# A nanobody against a DAGKc domain-containing protein

The starting design is a 124-residue nanobody that rests all three CDR loops on a DAGKc domain-containing protein from Alphaproteobacteria, possibly just one domain of it. All structures and binding outcomes here are computed, and none comes from an experiment.

Target sequence: MIAPSVLDEILVFVNAQGGSADVVPKLREQWASIHFTHCFEDELCLEKPVREGDTANVYVVDGSEHCMKITSDPDFATGVLIAELSE

Starting nanobody: QVQLVESGGSLVQPGGSLRLSCAASGRTSAVFAMGWFRQAPGKEREFVAAILFIFDTENYADSAKGRFTLSRDNTKNTVYLQMNSLKPDDTAVYYCAAGRINIDPRDPEDYAYWGQGTQVTVSS

The predicted pose of the binder on its target:
Amino acid sequence: MIAPSVLDEILVFVNAQGGSADVVPKLREQWASIHFTHCFEDELCLEKPVREGDTANVYVVDGSEHCMKITSDPDFATGVLIAELSE
Amino acid sequence: QVQLVESGGSLVQPGGSLRLSCAASGRTSAVFAMGWFRQAPGKEREFVAAILFIFDTENYADSAKGRFTLSRDNTKNTVYLQMNSLKPDDTAVYYCAAGRINIDPRDPEDYAYWGQGTQVTVSS
């Protein structure tokens, strides 16, 4: 479960730091209980982010049942995917 | 495009050990999971083991639990399958597979990329 206020803080942090892969270690220092990963937005297809940022979108990932799936419901999420935008 | 190259398949005696490697190249940023499947002659391809990169979670088939161990290098480009206490029933072609996001690691249809396979033979 990732609270909406935490997603807001993550978005602010990513907007300030930039959406490159370098942001992931910084995010892990701030929120050690969340599994952060970086990718590029064009590696995702027809997925809806929970937050849209200046240089990256934020997705939440459900890891329950030994699976790994993007979800729109942060109540079931423990992972966050930072998807870097081109441009 | 992601390319997967397996290595390490060999002939080994029952009770022996073997380590398989799978190296990924190309657009590896698209890879969120890597795993191993196997197929014996006349049988359907079966799940062996996989690792999900976001959560670093490992998944093993019942036939592999306690005998096989996944690991990966620091770059996430290579995964290894350490196979111990090998049995004749483990004889198969072992395939490396890699998947994008949105994956059930046990479902081969969820994996986008496949290697050519490496033969493992366990025979006395």

Numbering is sequential along each chain, with no antibody scheme. In CDR1, R27 forms salt bridges with target D42 and E43 on a helix, while F32 lies against target C39, M68 and L81. CDR2 sets L52, I54 and F55 on a largely nonpolar surface around target M68 and V61. In CDR3, N102 and I103 make backbone hydrogen bonds with target M68.

Each trial mutates the nanobody and is compared with the parent, the best design so far. Mutations carry forward only when their design becomes the parent.

## CDR2 and CDR3 around target M68

Trial 1 combines L52F, I54H, F55M and I103V, and predicted binding is far weaker. All four original side chains touch target M68, and the mutant has no reliable pose. Reshaping so much of one patch may spoil the fit, but no single mutation can be blamed.

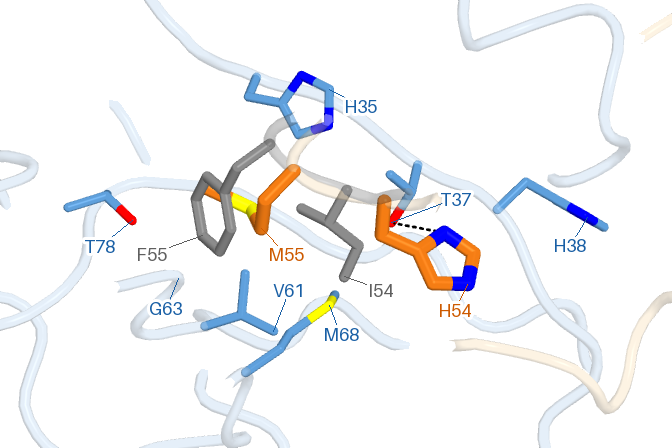
F55M and I54H near target H35, V61 and M68, with old side chains in gray, new ones in orange and target residues in blue. Each close-up shows one of several predicted models, with close polar atoms joined by dashes; the description keeps to bonds found in a majority of the models.

Trial 2 makes L52S, and the modelled interaction gets stronger. Leucine touches target C67 and M68, whereas serine keeps only M68. Binder I54 loses target V61, but binder A33 now reaches target M68 and binder R106 meets target H66. Removing a branched side chain perhaps lets the neighbouring loops settle. This design becomes the parent.

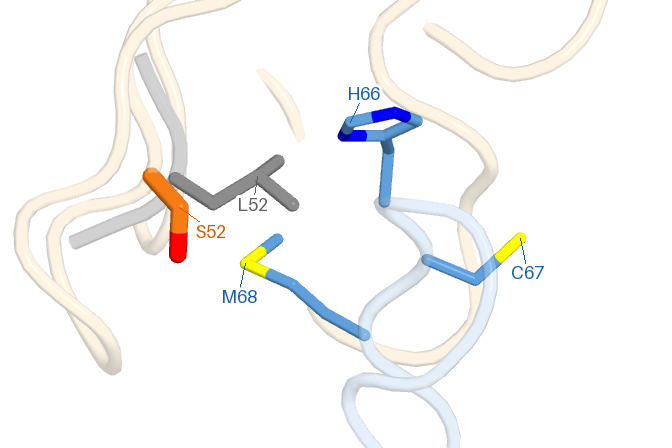
L52S beside target H66, C67 and M68.

With S52K in trial 3, the nanobody is much less likely to bind, by the model. Serine's contact with target M68 gives way to an uncertain pose. Lysine is long and charged, and these particular neighbours may not accommodate it.

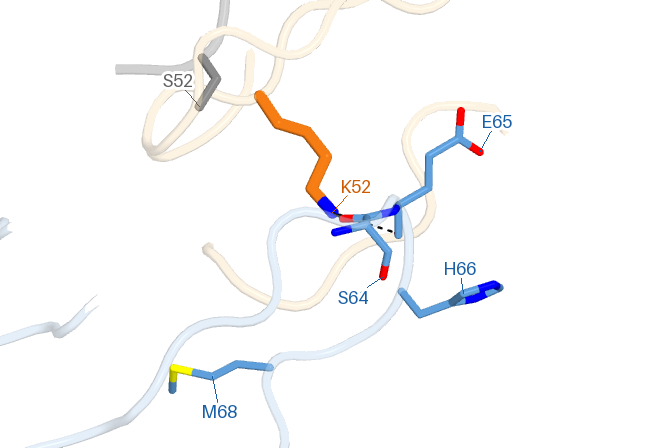
S52K with target S64, E65, H66 and M68.

Trial 4 introduces I103K in CDR3, and predicted binding weakens sharply. Isoleucine packs against target M68 and hydrogen-bonds to it backbone to backbone; lysine merely grazes target C67. Binder N102 and N59 lose their hydrogen bonds to target E47 and H66, although binder S29 gains contacts. A charge at this nonpolar spot seems to dislodge CDR3.

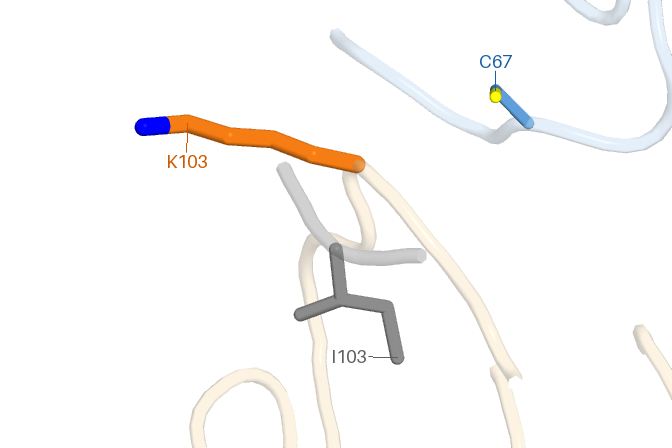
I103K near target C67, with the old binder laid onto the new pose.

Trial 5 brings together I54S, I101A, I103M and R106K, and the modelled interaction gets much weaker. In the parent, the three isoleucines all touch target M68, I101 also reaches target I70 and L81, and R106 lies on target H66. No dependable pose remains. Lost hydrophobic bulk is a plausible cause, though the effects cannot be separated.

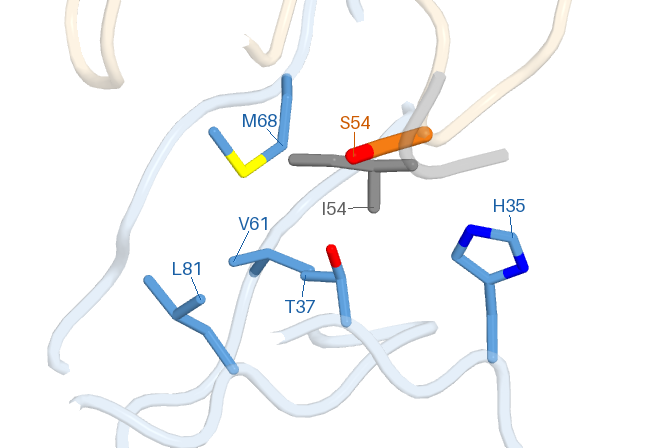
I54S among target T37, V61, M68 and L81.

## CDR1 and CDR2 on the target's strands

For F32W, in trial 6, predicted binding is far weaker. The parent's phenylalanine sits on target T37 and C39, and the tryptophan variant cannot be placed with confidence. The larger ring may not fit against these strands.

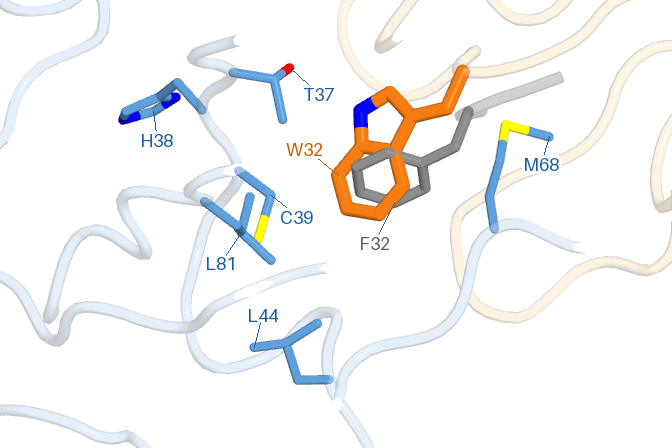
F32W near target T37, C39, M68 and L81.

Trial 7 tests I54H alone, and the design is far less likely to bind, by the model. Isoleucine's packing against target M68 is replaced by an unresolved pose. A polar ring is probably a poor partner for that greasy methionine.

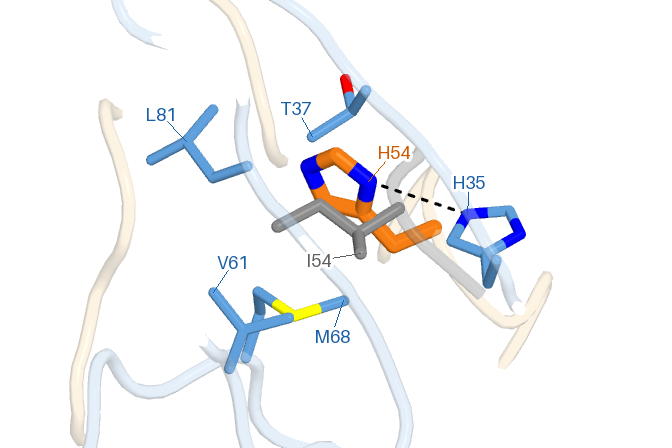
I54H with target H35, T37, V61 and M68.

I54T follows in trial 8, and the modelled interaction gets much weaker. Again no trustworthy pose replaces the contact with target M68. Threonine branches like isoleucine but is shorter and carries a hydroxyl, which suggests that branching cannot stand in for nonpolar reach.

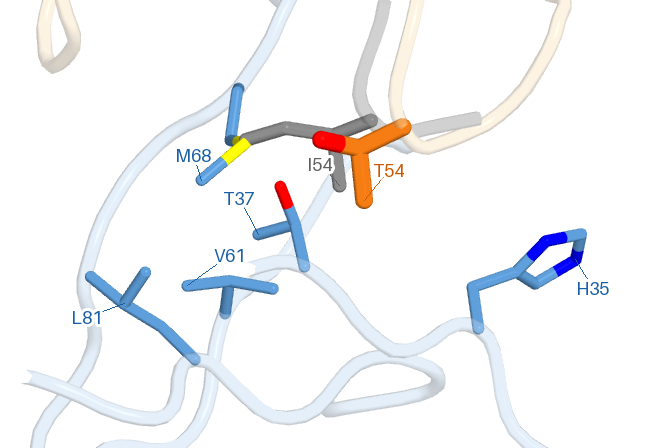
I54T with target T37, V61, M68 and L81.

Trial 9 combines A33D, I54V, F55V and N59H, and predicted binding drops steeply. In the parent, A33 and I54 touch target M68, F55 spreads across target H35, V61, G63 and nearby residues, and N59 hydrogen-bonds to target H66. The mutant's placement is uncertain. Either the acid near the methionine or the smaller CDR2 side chains could contribute.

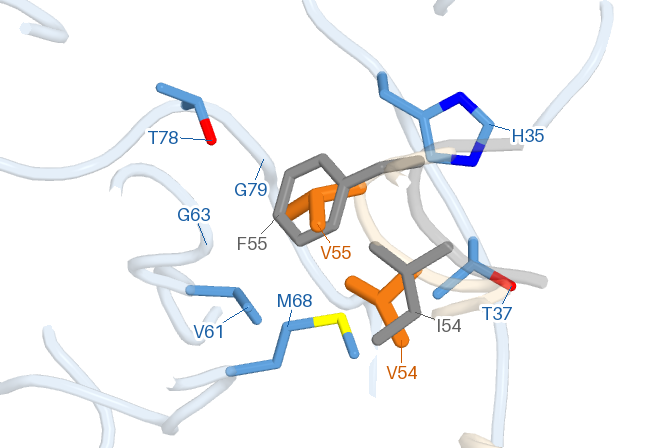
F55V and I54V near target H35, V61, M68 and G79.

Trial 10 makes F32S, leaving the nanobody much less likely to bind, by the model. The ring that covers target T37 and C39 is gone, and no convincing pose emerges. Serine presumably leaves that surface unfilled.

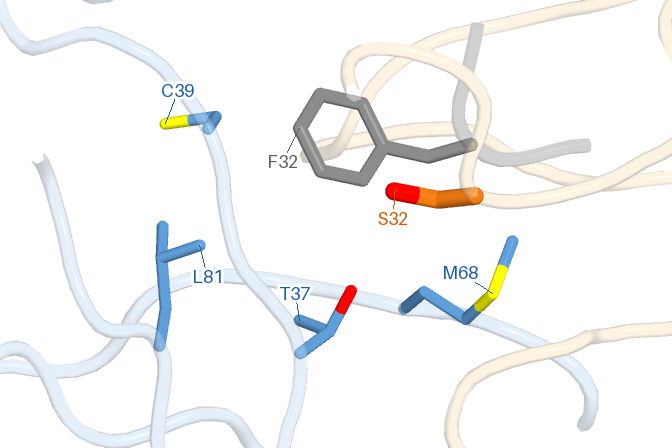
F32S beside target T37, C39, M68 and L81.

With F32L in trial 11, predicted binding is far weaker. Leucine keeps the nonpolar character facing target T37 and C39, yet yields no reliable pose. Taken with tryptophan and serine, this suggests a need for phenylalanine's particular size and flat shape.

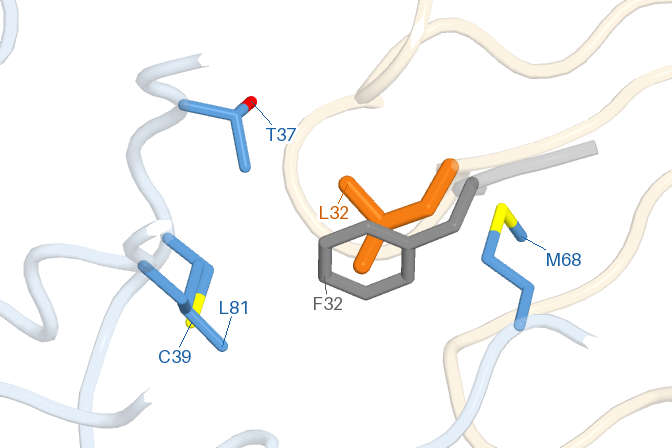
F32L beside target T37, C39, M68 and L81.

## The H66 loop and the adjoining strands

Trial 12 introduces P105V in CDR3, and the modelled interaction gets stronger. Proline only brushes target H66 and C67, while valine packs against H66 and forms a backbone hydrogen bond with it. Proline has no amide hydrogen to donate, so restoring one probably extends CDR3's pairing with the target. Binder N59 loses its hydrogen bond to target H66. This design becomes the parent.

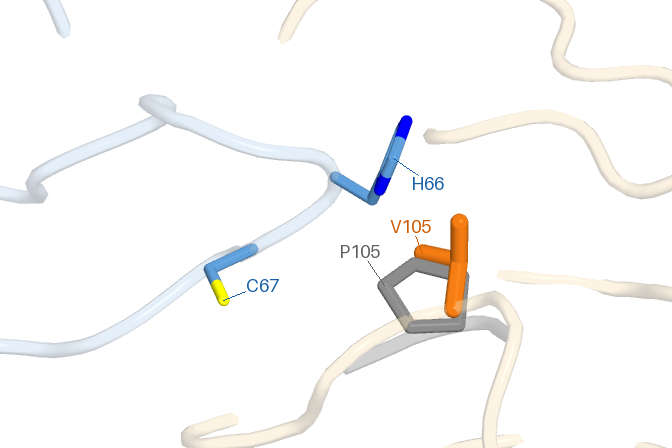
P105V next to target H66 and C67.

Trial 13 combines S29G, S52T, F55Y and N59T, and predicted binding is weaker. Binder T52 keeps target M68, and T59 settles against target H66. Y55 gains hydrogen bonds to the backbone of target V61, T78 and G79 but leaves M68. G29 gives up serine's packing on target F40 and its hydrogen bond to target E43, and binder F32 loses target T37. The losses may outweigh the new bonds, but no mutation is isolated.

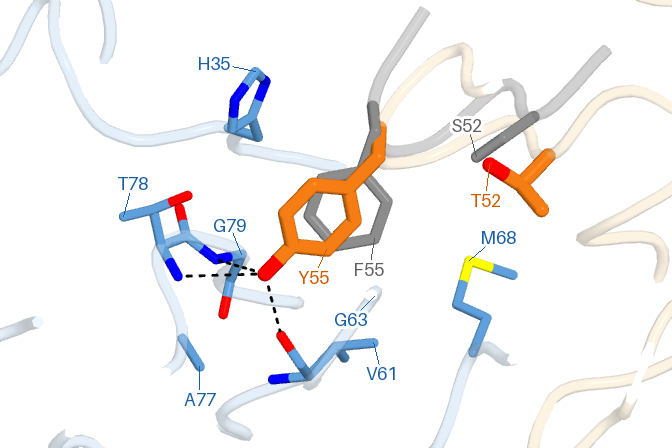
F55Y and S52T with target H35, V61, M68, T78 and G79.

Trial 14 makes I54M, and predicted binding is essentially unchanged. Isoleucine touches target T37, M68 and L81 in this parent, whereas methionine touches V61 and L81. One nonpolar fit apparently substitutes for another, and the parent stays.

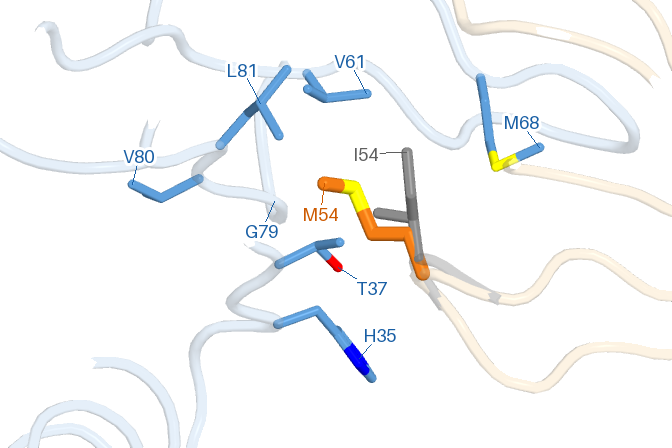
I54M among target T37, V61, M68 and L81.

After R27K, S52G, I54P and D104K in trial 15, the design is far less likely to bind, by the model. The original residues supply salt bridges to target D42 and E43 and packing around target C67 and M68. The mutant has no credible pose. Glycine and proline could distort CDR2, and D104K reverses a charge, so several explanations remain open.

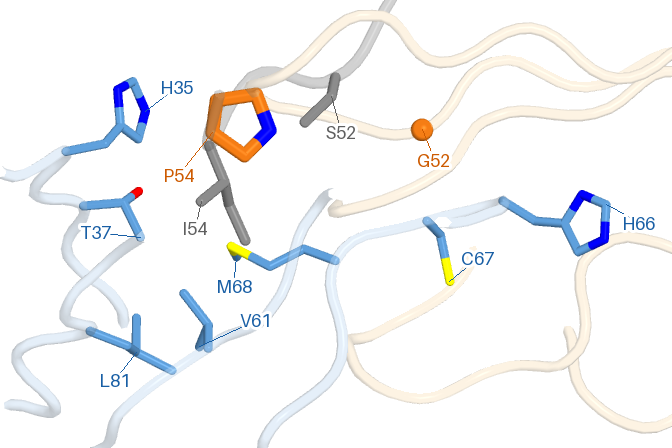
I54P and S52G near target T37, V61, C67 and M68.

Trial 16 combines S52K, F53L, I54M and I103L, and predicted binding is stronger. Binder K52 keeps serine's contact with target M68 and adds hydrogen bonds to the backbone of target G63, E65 and C67, whose carbonyls suit an amino group. M54 leaves target L81 but spreads over H35, F36, T37, V61, M68, G79 and V80. L103 preserves isoleucine's packing and backbone bond with target M68. F53 only skims target T37, and L53 makes no lasting contact.

This design becomes the parent. S52K alone is strongly unfavorable on an earlier parent and I54M alone is neutral, so the gain seems to depend on context, possibly including V105. No single mutation earns the credit.

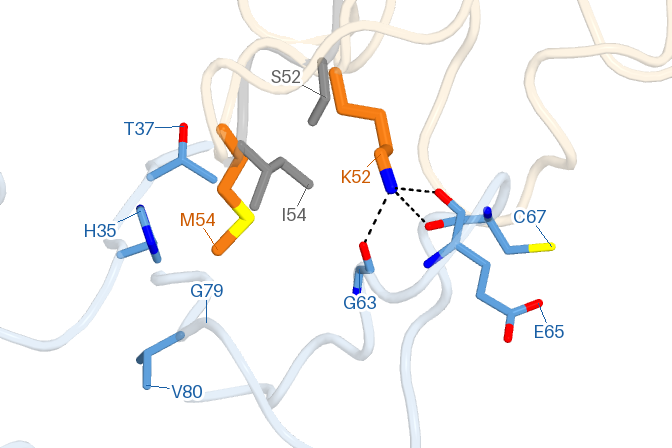
I54M and S52K with target H35, T37, G63, E65, C67 and V80.

## The acidic helix and the H35 patch

Trial 17 makes S29P in CDR1, and the modelled interaction stays about the same. Serine touches target F40 and hydrogen-bonds to target E43, while proline only packs against E43. Binder R27 loses its salt bridges, but binder A30 gains contact with target C39 and a backbone hydrogen bond to target E43. This edge of the interface appears to allow alternative arrangements. The parent stays.

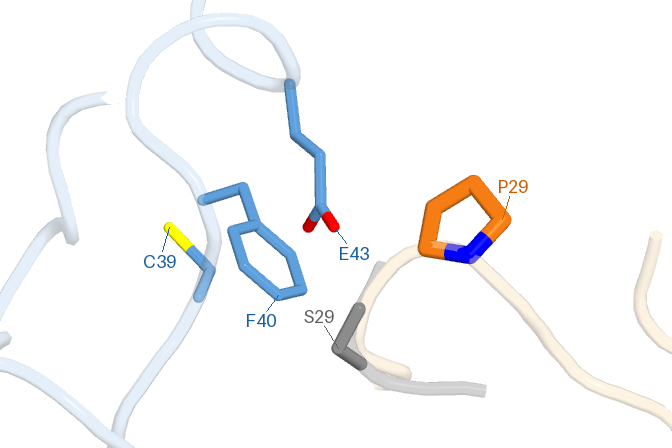
S29P near target C39, F40 and E43.

With F55W in trial 18, predicted binding is far weaker. Both rings touch target H35, V61, G63, M68 and G79, and the only loss is between binder M54 and target V80. The contacts do not explain so large a drop, though crowding by the bigger ring is possible.

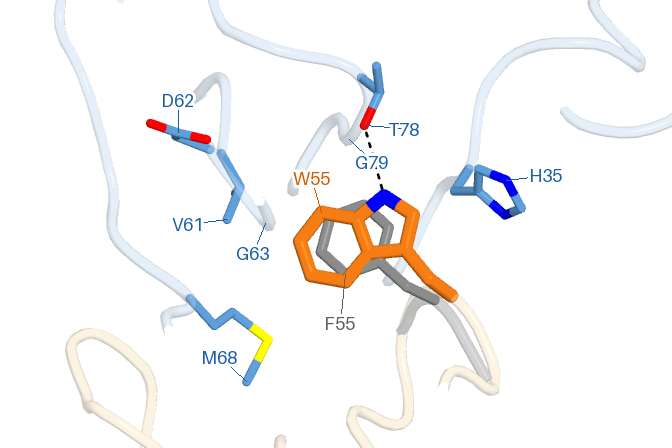
F55W against target H35, V61, G63, M68 and G79.

## The whole complex

The best design is the one from trial 16, which differs from the start by L52K, F53L, I54M, I103L and P105V. Its predicted binding is far stronger than the starting design's, and its interface is modelled with confidence.

Final nanobody: QVQLVESGGSLVQPGGSLRLSCAASGRTSAVFAMGWFRQAPGKEREFVAAIKLMFDTENYADSAKGRFTLSRDNTKNTVYLQMNSLKPDDTAVYYCAAGRINLDVRDPEDYAYWGQGTQVTVSS

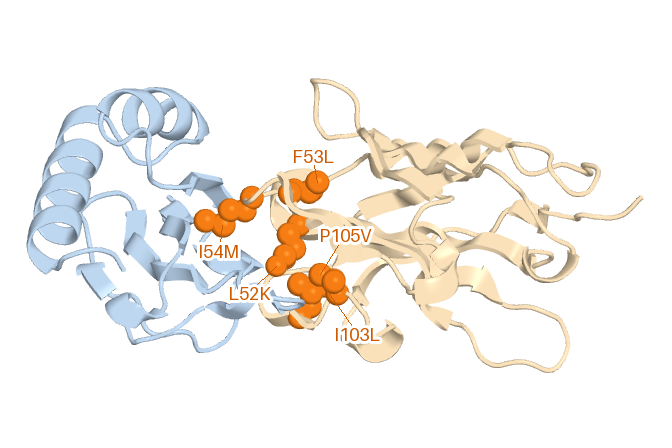
The whole final complex, with the target in pale blue, the binder in pale orange and side chains that differ from the start as orange spheres.

## What this target wants

The predictions favor close nonpolar packing around target M68 and its neighbouring strands. On the binder, that means phenylalanine at 32 and 55, isoleucine or methionine at 54, and isoleucine or leucine at 103, with I101 alongside.

They also favor backbone pairing from CDR3: binder N102 and L103 with target M68, and V105, in place of proline, with target H66. At binder position 52, serine is preferred to leucine, while lysine reaches the target's backbone around G63 to C67 in the final combination. Binder R27 and S29 meet the acidic helix, but their bonds appear replaceable.

The changes to avoid, by the model, are tryptophan at binder 32 or 55, serine or leucine at 32, polar residues at 54, lysine at 103, and lysine at 52 without its accompanying mutations.